# Fitting a minibinder to an ABC transporter Uup C-terminal domain

The site on this target, an ABC transporter Uup C-terminal domain-containing protein from a Desulfobacteraceae bacterium, is a mostly helical surface where leucines and aromatic rings lie among serines and charged side chains. A binder has to cover the nonpolar groups without stranding the polar ones away from water. All structures and outcomes here are computed predictions, and none comes from an assay.

Target sequence: MEEYPGNLNEYYDHLERIAKTSSEGPDKKQSQVLSSRDKKSRRAQKRQEAERRHLIRATLKPIQEKLVVLEERISDLEKRQKELETILSDPGIFSDKNKSPLFLNEYKEVREKLIELIARWEFAQDQLESTKRGLGI

Starting binder, 68 residues: MSEEMSAEELIERAYEVYKEYAEKSKGSSSPEERKRLFIKLLNALLDGDPEALEEVLREMEEWLEEND

This is the structural model for those sequences.
């Protein structure tokens, strides 16, 4: 049904193994040592949580960077598209045999590029969402 | 109903109908509404989609007939 890249599946398996190594066996017979072991366990838990947050951030970063670039290009083209629509809606420009072909061609090119970039943006959003689900977030 | 109007003839008709619509509707439609119809027309022309072109033409022609 859905096909995942092998790198992504391998990465999720790695994260699952990290999560599974957090289980521990209880020992209730040494209550006097418990305060010192509780502090060590609490510090180890905080360090493990920090490492997990760093790993999550690093895993998401390349997808998020791709999204930023795509969003900037889309925004720039959307601004240009609106400018061209305003220009072309002027009857004096639209009927001008020297100007209108240039603006019409640019409008067509901008529209086609926006369709392409939005599709790439949607794919990257799906990658981000899928990656977050694999990370449990 | 099979009509074989050339692409150039469709474009010329669409342009003339839009010009008449835009002039006659100035008192009763907003600039945004007229721009919406123009963009719809423009996209139909660039896509080479005769059904979309006929749809936008029908909308404008129906308005013109009702406000004759």

The binder faces the target with its first two helices. Each step makes substitutions in the best design so far, the incumbent, and is compared with it.

## 1. Ile39Tyr/Leu46Tyr

On the binder's second helix, Ile39 rests against target Glu85, and Leu46 against target Tyr107, Lys108 and Arg111. With tyrosine at both positions the design ranks worse, and the start remains the incumbent. The variant cannot be placed reliably on the target. One or both rings may be too bulky for spaces that suit aliphatic side chains.

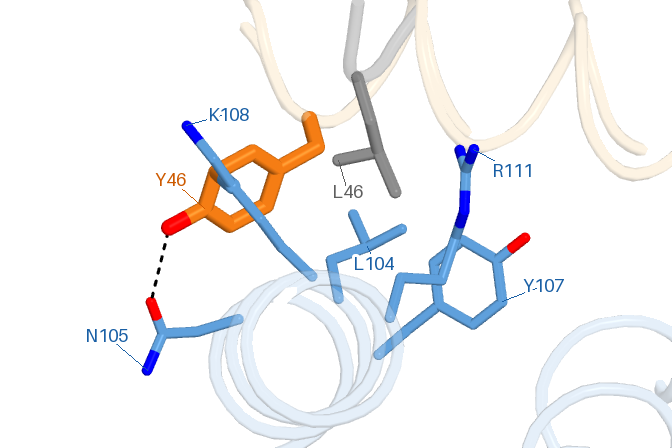
Leu46Tyr beside target Leu104, Tyr107, Lys108 and Arg111, with the old side chain gray, the new one orange and target residues blue. Here and below, any dashes link polar atoms that lie close in one sampled model; some don't hold up in repeat predictions, and the text doesn't count them.

## 2. Tyr18Asp

Binder Tyr18, on the first helix, only grazes target Ser89. The aspartate variant ranks far better and becomes the incumbent. Asp18 merely brushes target Phe94, but the binder shifts and its Leu42 reaches target Leu104. The gain probably comes from this reseating more than from the carboxylate itself.

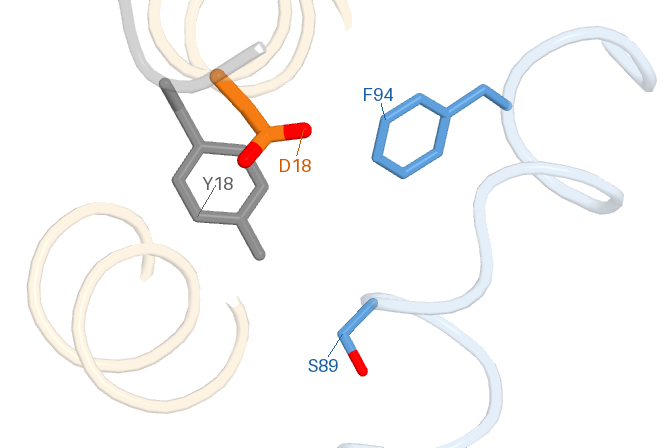
Tyr18Asp with target Ser89 and Phe94.

## 3. Glu8Trp/Leu46Asn

Binder Glu8, early in the first helix, touches target Pro101, while Leu46 lies against target Leu104, Tyr107, Lys108 and Arg111. The pair ranks far worse and is dropped. No dependable pose emerges. An amide is plausibly a poor cover for the nonpolar surface under position 46, though the large tryptophan could also be responsible.

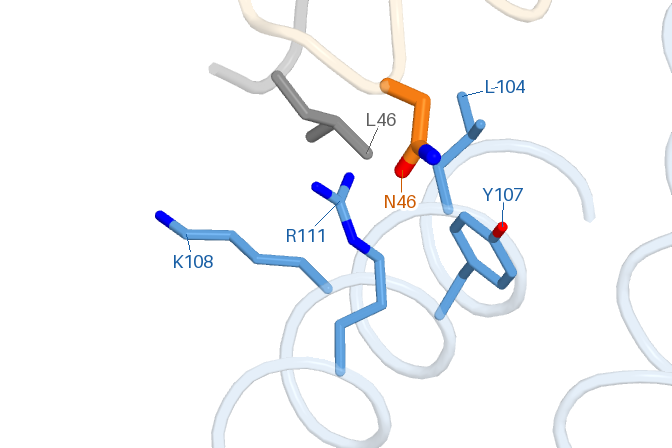
Leu46Asn with target Leu104, Tyr107, Lys108 and Arg111.

## 4. Leu42Ile/Leu46Val

These binder leucines sit a turn apart. Both contact target Leu104 and Tyr107, and Leu46 also reaches Lys108 and Arg111. The modelled interface improves, and both substitutions carry forward.

Ile42 keeps its partners, and Val46 gives up only Arg111. Binder Tyr15 gains target Ser95, Leu41 gains Phe94, and Arg34 hydrogen-bonds to the Ser89 backbone, although Lys35 loses its bond to Thr86. Compact, beta-branched side chains may let the helix settle more snugly, but neither substitution can be credited alone.

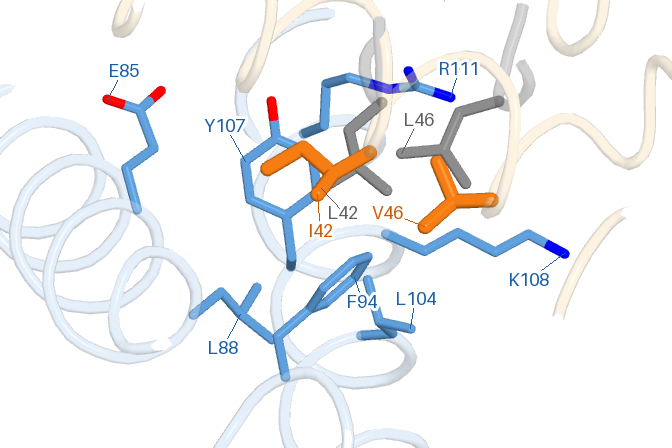
Leu42Ile/Leu46Val with target Leu88, Phe94, Leu104, Tyr107, Lys108 and Arg111.

## 5. Ala14Gly/Val46Leu

Binder Ala14, in the first helix, lightly touches target Phe94, and Val46 meets target Leu104, Tyr107 and Lys108. This combination ranks far worse and is set aside. Gly14 makes no lasting contact, Leu46 trades Leu104 for Arg111, and binder Leu41 and Leu45 leave Phe94. Glycine may loosen the first helix, or the longer leucine may tilt the second.

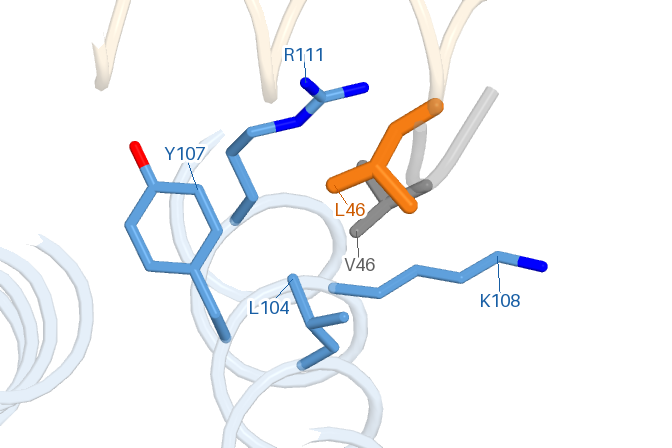
Val46Leu with target Leu104, Tyr107, Lys108 and Arg111.

## 6. Glu12Lys/Ala22Leu

On the first helix, binder Glu12 forms a salt bridge with Lys97 in a target loop, and Ala22 skims target Pro91. The modelled interface deteriorates sharply, so the incumbent stays. Lys12 finds no stable partner, and Leu22 only grazes target Ser89 and Pro91. Hydrogen bonds from binder Arg34 to Ser89 and from Asn43 to Tyr107 also disappear. The charge reversal is the likelier cause, since it replaces attraction with repulsion.

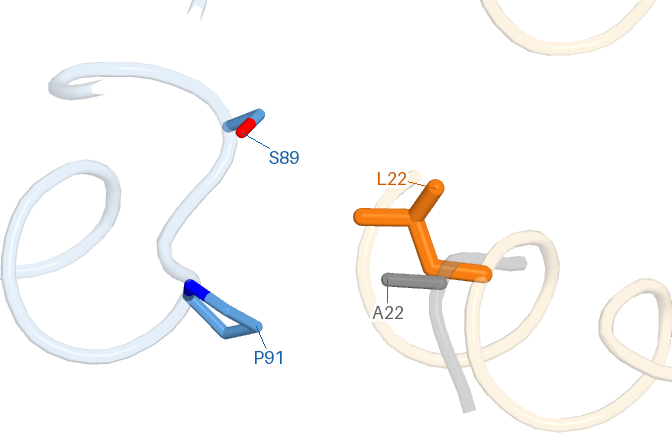
Ala22Leu with target Ser89 and Pro91.

## 7. Ala14Glu/Ile39Gln

Binder Ala14 sits at the edge of target Phe94, and Ile39 leans on target Glu85. Making both polar gives a design that ranks far worse and is not kept. Its position on the target is uncertain, so contacts offer no explanation. Glutamate may be too large and too charged for the space beside the ring.

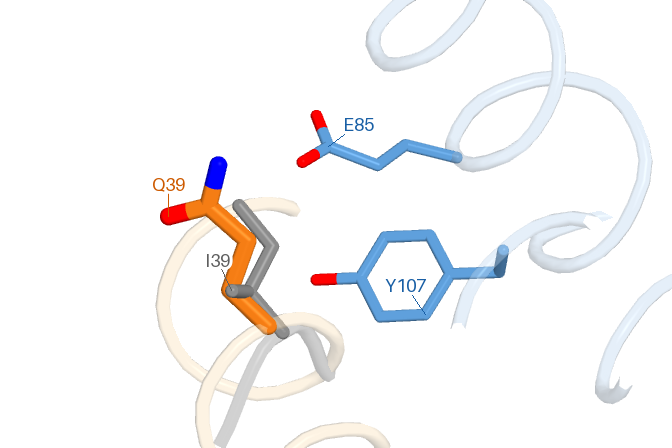
Ile39Gln with target Glu85 and Tyr107, the variant overlaid on the earlier design's pose.

## 8. Phe38Asn/Val46Tyr

Binder Phe38, on the second helix, covers target Leu88, Ser89 and Phe94, while Val46 contacts target Leu104, Tyr107 and Lys108. The result ranks far worse and is discarded. The binder moves to another surface, with Asn38 against target Lys66 and Tyr46 against target Arg73 and Leu77. Tyrosine at 46 also featured in step 1, suggesting that the ring fits the original site poorly.

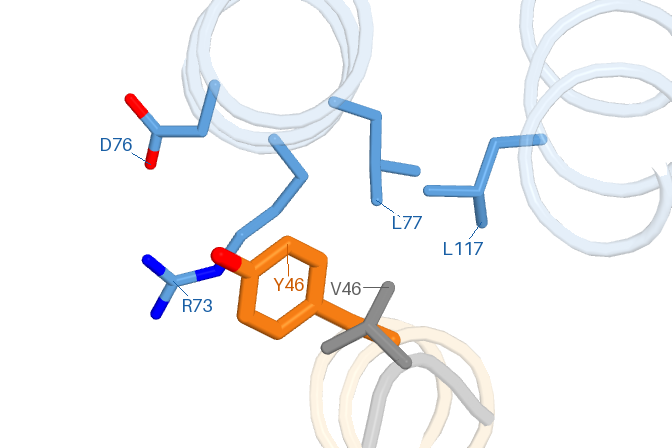
Val46Tyr with target Arg73, Asp76, Leu77 and Leu117, the old binder overlaid on the new pose.

## 9. Ala14Lys

Here the only change is at binder Ala14, with its faint contact to target Phe94. The modelled interface deteriorates badly, and alanine is retained. Lys14 still just brushes the ring. Binder Ala22 and Glu23 gain target Pro91, but Phe38 loses Leu88 and Ile42 loses Leu104. A long, charged side chain seems to disturb how the helices sit on the nonpolar patch.

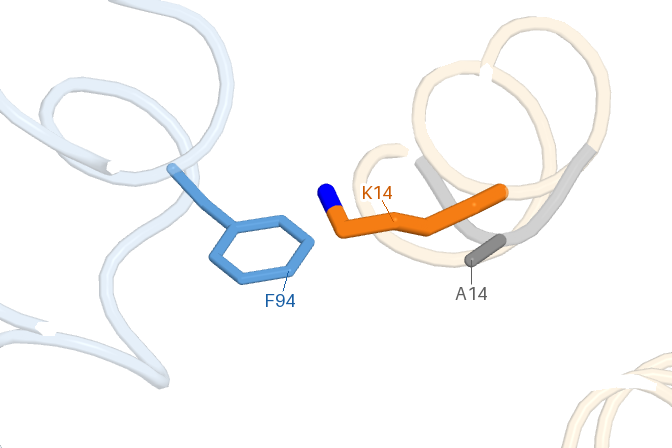
Ala14Lys with target Phe94.

## 10. Glu12Arg

Binder Glu12, the salt-bridge partner of target Lys97, is now replaced on its own. Arginine ranks far worse, leaving the incumbent in place. Arg12 holds no persistent contact, binder Tyr15 leaves target Ser95, and the hydrogen bonds lost in step 6 go again. Both steps point to a need for negative charge opposite Lys97.

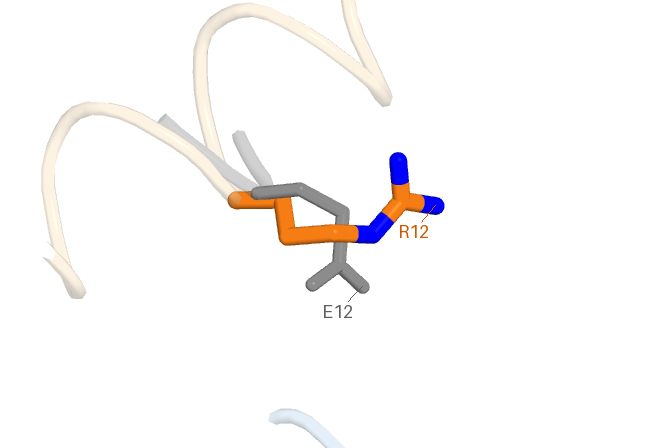
Glu12Arg, the old binder overlaid on the new pose, with no target residue near enough to draw.

## 11. Tyr15His/Asp18Tyr

On the first helix, binder Tyr15 lies against target Phe94 and Ser95, and Asp18 against Phe94. The new pair ranks better and takes over as incumbent.

His15 keeps the same partners. Tyr18 now spreads across target Ser89, Pro91 and Phe94 and hydrogen-bonds to the Ser89 backbone, a bond that binder Arg34 gives up. Binder Lys19 gains Pro91 and Ile42 gains Leu88, while Asn43 and Val46 lose Tyr107.

Removing this same tyrosine helped greatly in step 2, so its value appears to depend on its surroundings. The smaller ring at 15, or the changes at 42 and 46, may allow it a seat it previously lacked.

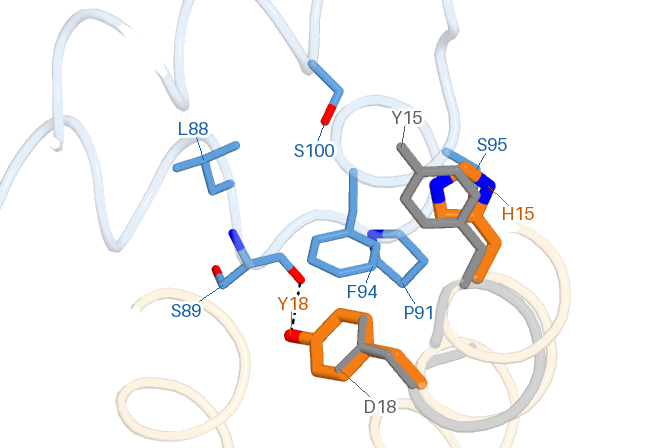
Tyr15His/Asp18Tyr with target Ser89, Pro91, Phe94 and Ser95.

## 12. Ile39Val

Binder Ile39 rests on target Glu85, and valine shortens it by one carbon. The ranking is essentially unchanged, so isoleucine stays. Val39 only skims Glu85 and Tyr107, and binder Ile42 loses target Leu88 and Phe94. The extra carbon apparently contributes little.

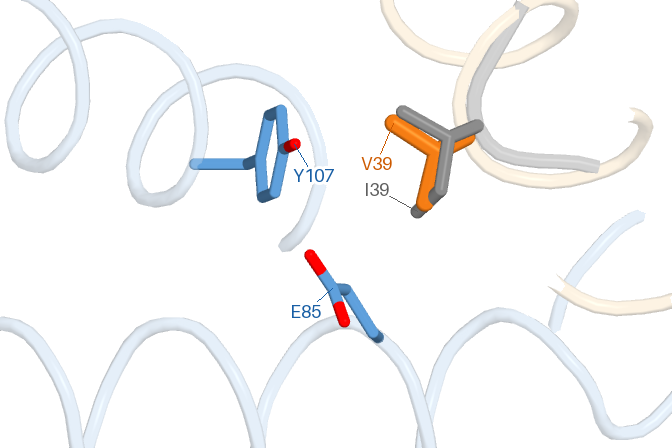
Ile39Val with target Glu85 and Tyr107.

## 13. His15Met/Val17Ile

Binder His15 contacts target Phe94 and Ser95, whereas nearby Val17 has no regular target partner. This variant ranks far worse and goes no further. Met15 keeps only Phe94, and Ile17 stays out of the interface. Binder Tyr18 loses its packing against Ser89, and Leu41 and Ile42 leave Phe94. A flexible chain may organize this region less well than a flat ring.

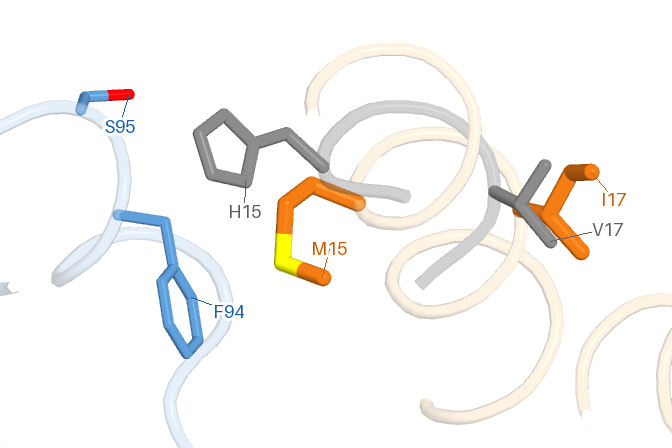
His15Met/Val17Ile with target Phe94 and Ser95.

## 14. Lys19Pro

Binder Lys19, in the first helix, lies against target Pro91. With proline the modelled interface holds about level, and lysine is kept. Pro19 maintains the contact, binder Tyr18 loses Pro91, and the His15 backbone gains a hydrogen bond to target Ser95. The lysine's charge seems dispensable, and the usual cost of proline in a helix is not evident.

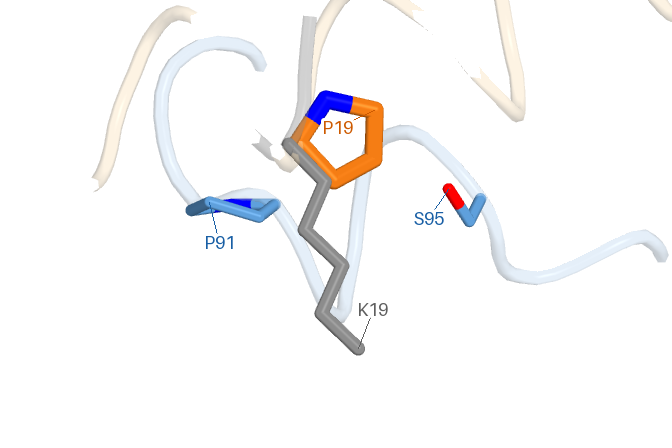
Lys19Pro with target Pro91 and Ser95.

## 15. His15Met/Glu62Arg

Binder His15, beside target Phe94 and Ser95, is changed along with Glu62, a third-helix residue outside the interface. The design ranks worse and is not adopted. Arg62 makes no consistent contact, Met15 loses Ser95, and binder Tyr18, Leu41 and Ile42 lose the same packing as in step 13. That repetition implicates the methionine.

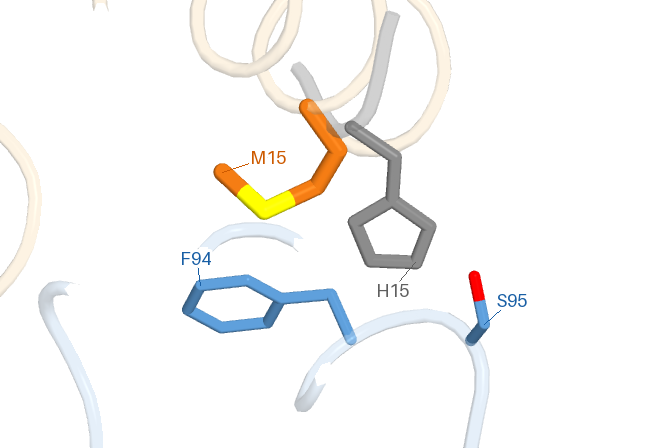
His15Met with target Phe94 and Ser95.

## 16. Phe38Asn

In this incumbent, binder Phe38 spans target Glu85, Leu88, Ser89 and Phe94. Asparagine ranks about the same, and phenylalanine remains. Asn38 touches only Ser89, binder Ile42 loses Phe94 and Leu104, and Ala22 gains Pro91. The contacts do not explain why so much lost packing costs so little. The result casts more suspicion on Val46Tyr in step 8, although that step used a different incumbent.

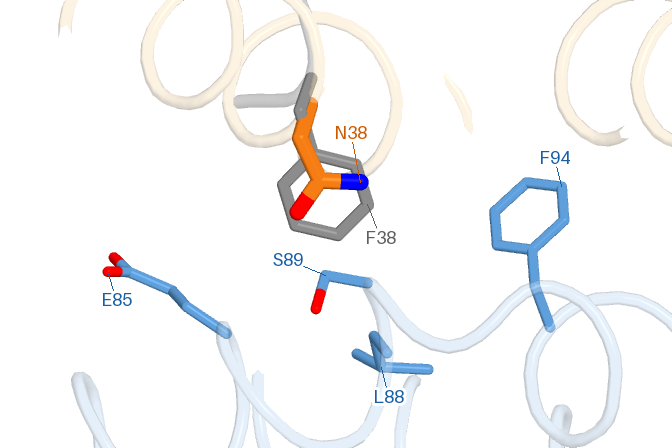
Phe38Asn with target Glu85, Leu88, Ser89 and Phe94.

## 17. His15Met/Trp63Phe

Binder Trp63, in the third helix, has no sustained target contact, while His15 meets target Phe94 and Ser95. The modelled interface deteriorates greatly, and the incumbent stands. Phe63 stays clear of the target and Met15 again holds only Phe94. Binder Tyr18 loses packing on Ser89 and Phe94, and Leu41 leaves Phe94. Methionine is the common factor in three setbacks, though its partners may affect their size.

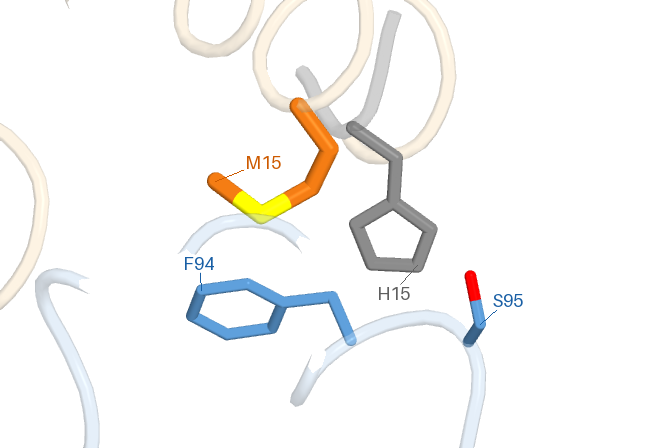
His15Met beside target Phe94 and Ser95.

## 18. Ile39Val/Arg58Glu

Binder Ile39 contacts target Glu85, and Arg58 sits in the third helix without a target partner. There is no appreciable change in rank, and neither substitution is kept. Val39 retains Glu85, and Glu58 remains uninvolved. Binder Asn43 gains a hydrogen bond to target Tyr107 while Ile42 loses Leu88 and Phe94, changes that may roughly cancel.

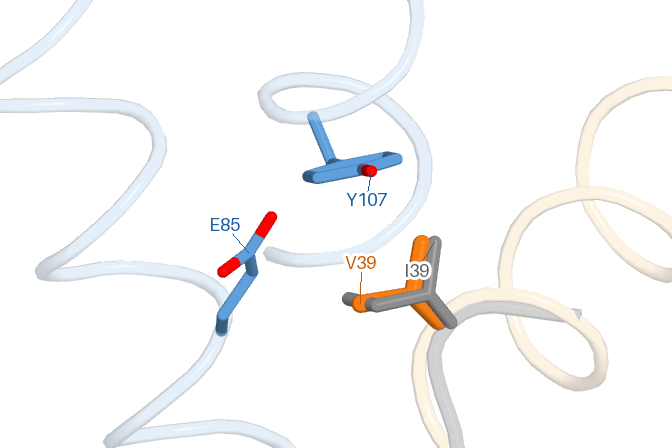
Ile39Val beside target Glu85 and Tyr107.

## 19. Arg34Gln/Leu45Val

On the second helix, binder Arg34 no longer has a stable target contact, and Leu45 touches target Phe94 and Leu104. The variant ranks level with the incumbent, which stays. Gln34 is likewise unengaged, and Val45 only just reaches the leucine's partners. Binder Ile42 loses those same partners, while Ala22 gains target Pro91. Somewhat thinner packing here appears tolerable.

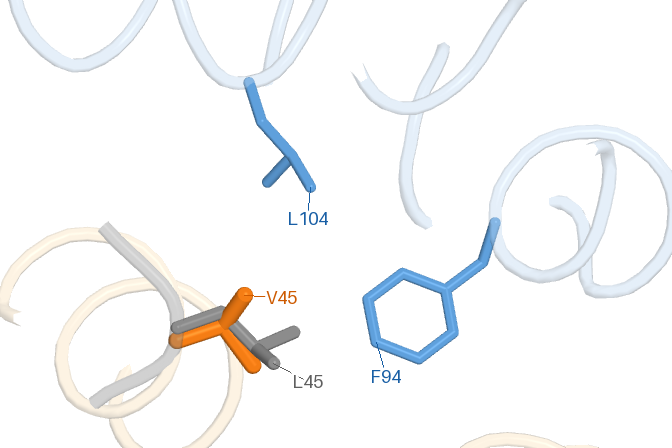
Leu45Val with target Phe94 and Leu104.

## The resulting design

The best design overall comes from step 11. It differs from the start by Tyr15His/Leu42Ile/Leu46Val, with position 18 back at tyrosine. It ranks far better than the start, and its interface is predicted with confidence.

Final binder: MSEEMSAEELIERAHEVYKEYAEKSKGSSSPEERKRLFIKLINALVDGDPEALEEVLREMEEWLEEND

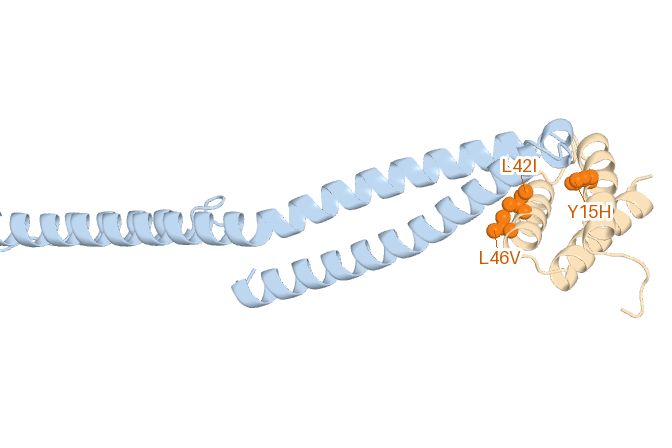
The whole final complex, with the target pale blue, the binder pale orange and side chains that differ from the start as orange spheres.

## What the target wants

The predictions favor covering target Phe94 from both binder helices. On the first, they favor a ring at 15, against Phe94 and Ser95, and a small alanine at 14. Tyrosine at 18 can bridge Ser89, Pro91 and Phe94, but it is favored only in the later setting, alongside His15, Ile42 and Val46.

On the second helix, they favor compact aliphatic side chains: Ile42 over target Leu88, Phe94, Leu104 and Tyr107, and Val46 against Leu104 and Lys108. Binder Phe38, Ile39, Leu41 and Leu45 complete the patch, though 38, 39 and 45 each tolerate a smaller residue.

Polar pairs flank this core. An acid at binder position 12, facing target Lys97, is strongly favored. Binder Asn43 and Asp47 hold target Arg111 by a hydrogen bond and a salt bridge, but neither was varied.

The predictions argue most clearly against positive charge at 12 and lysine at 14. On the evidence of paired substitutions, they also disfavor methionine at 15, glycine or glutamate at 14, and tyrosine or asparagine at 46.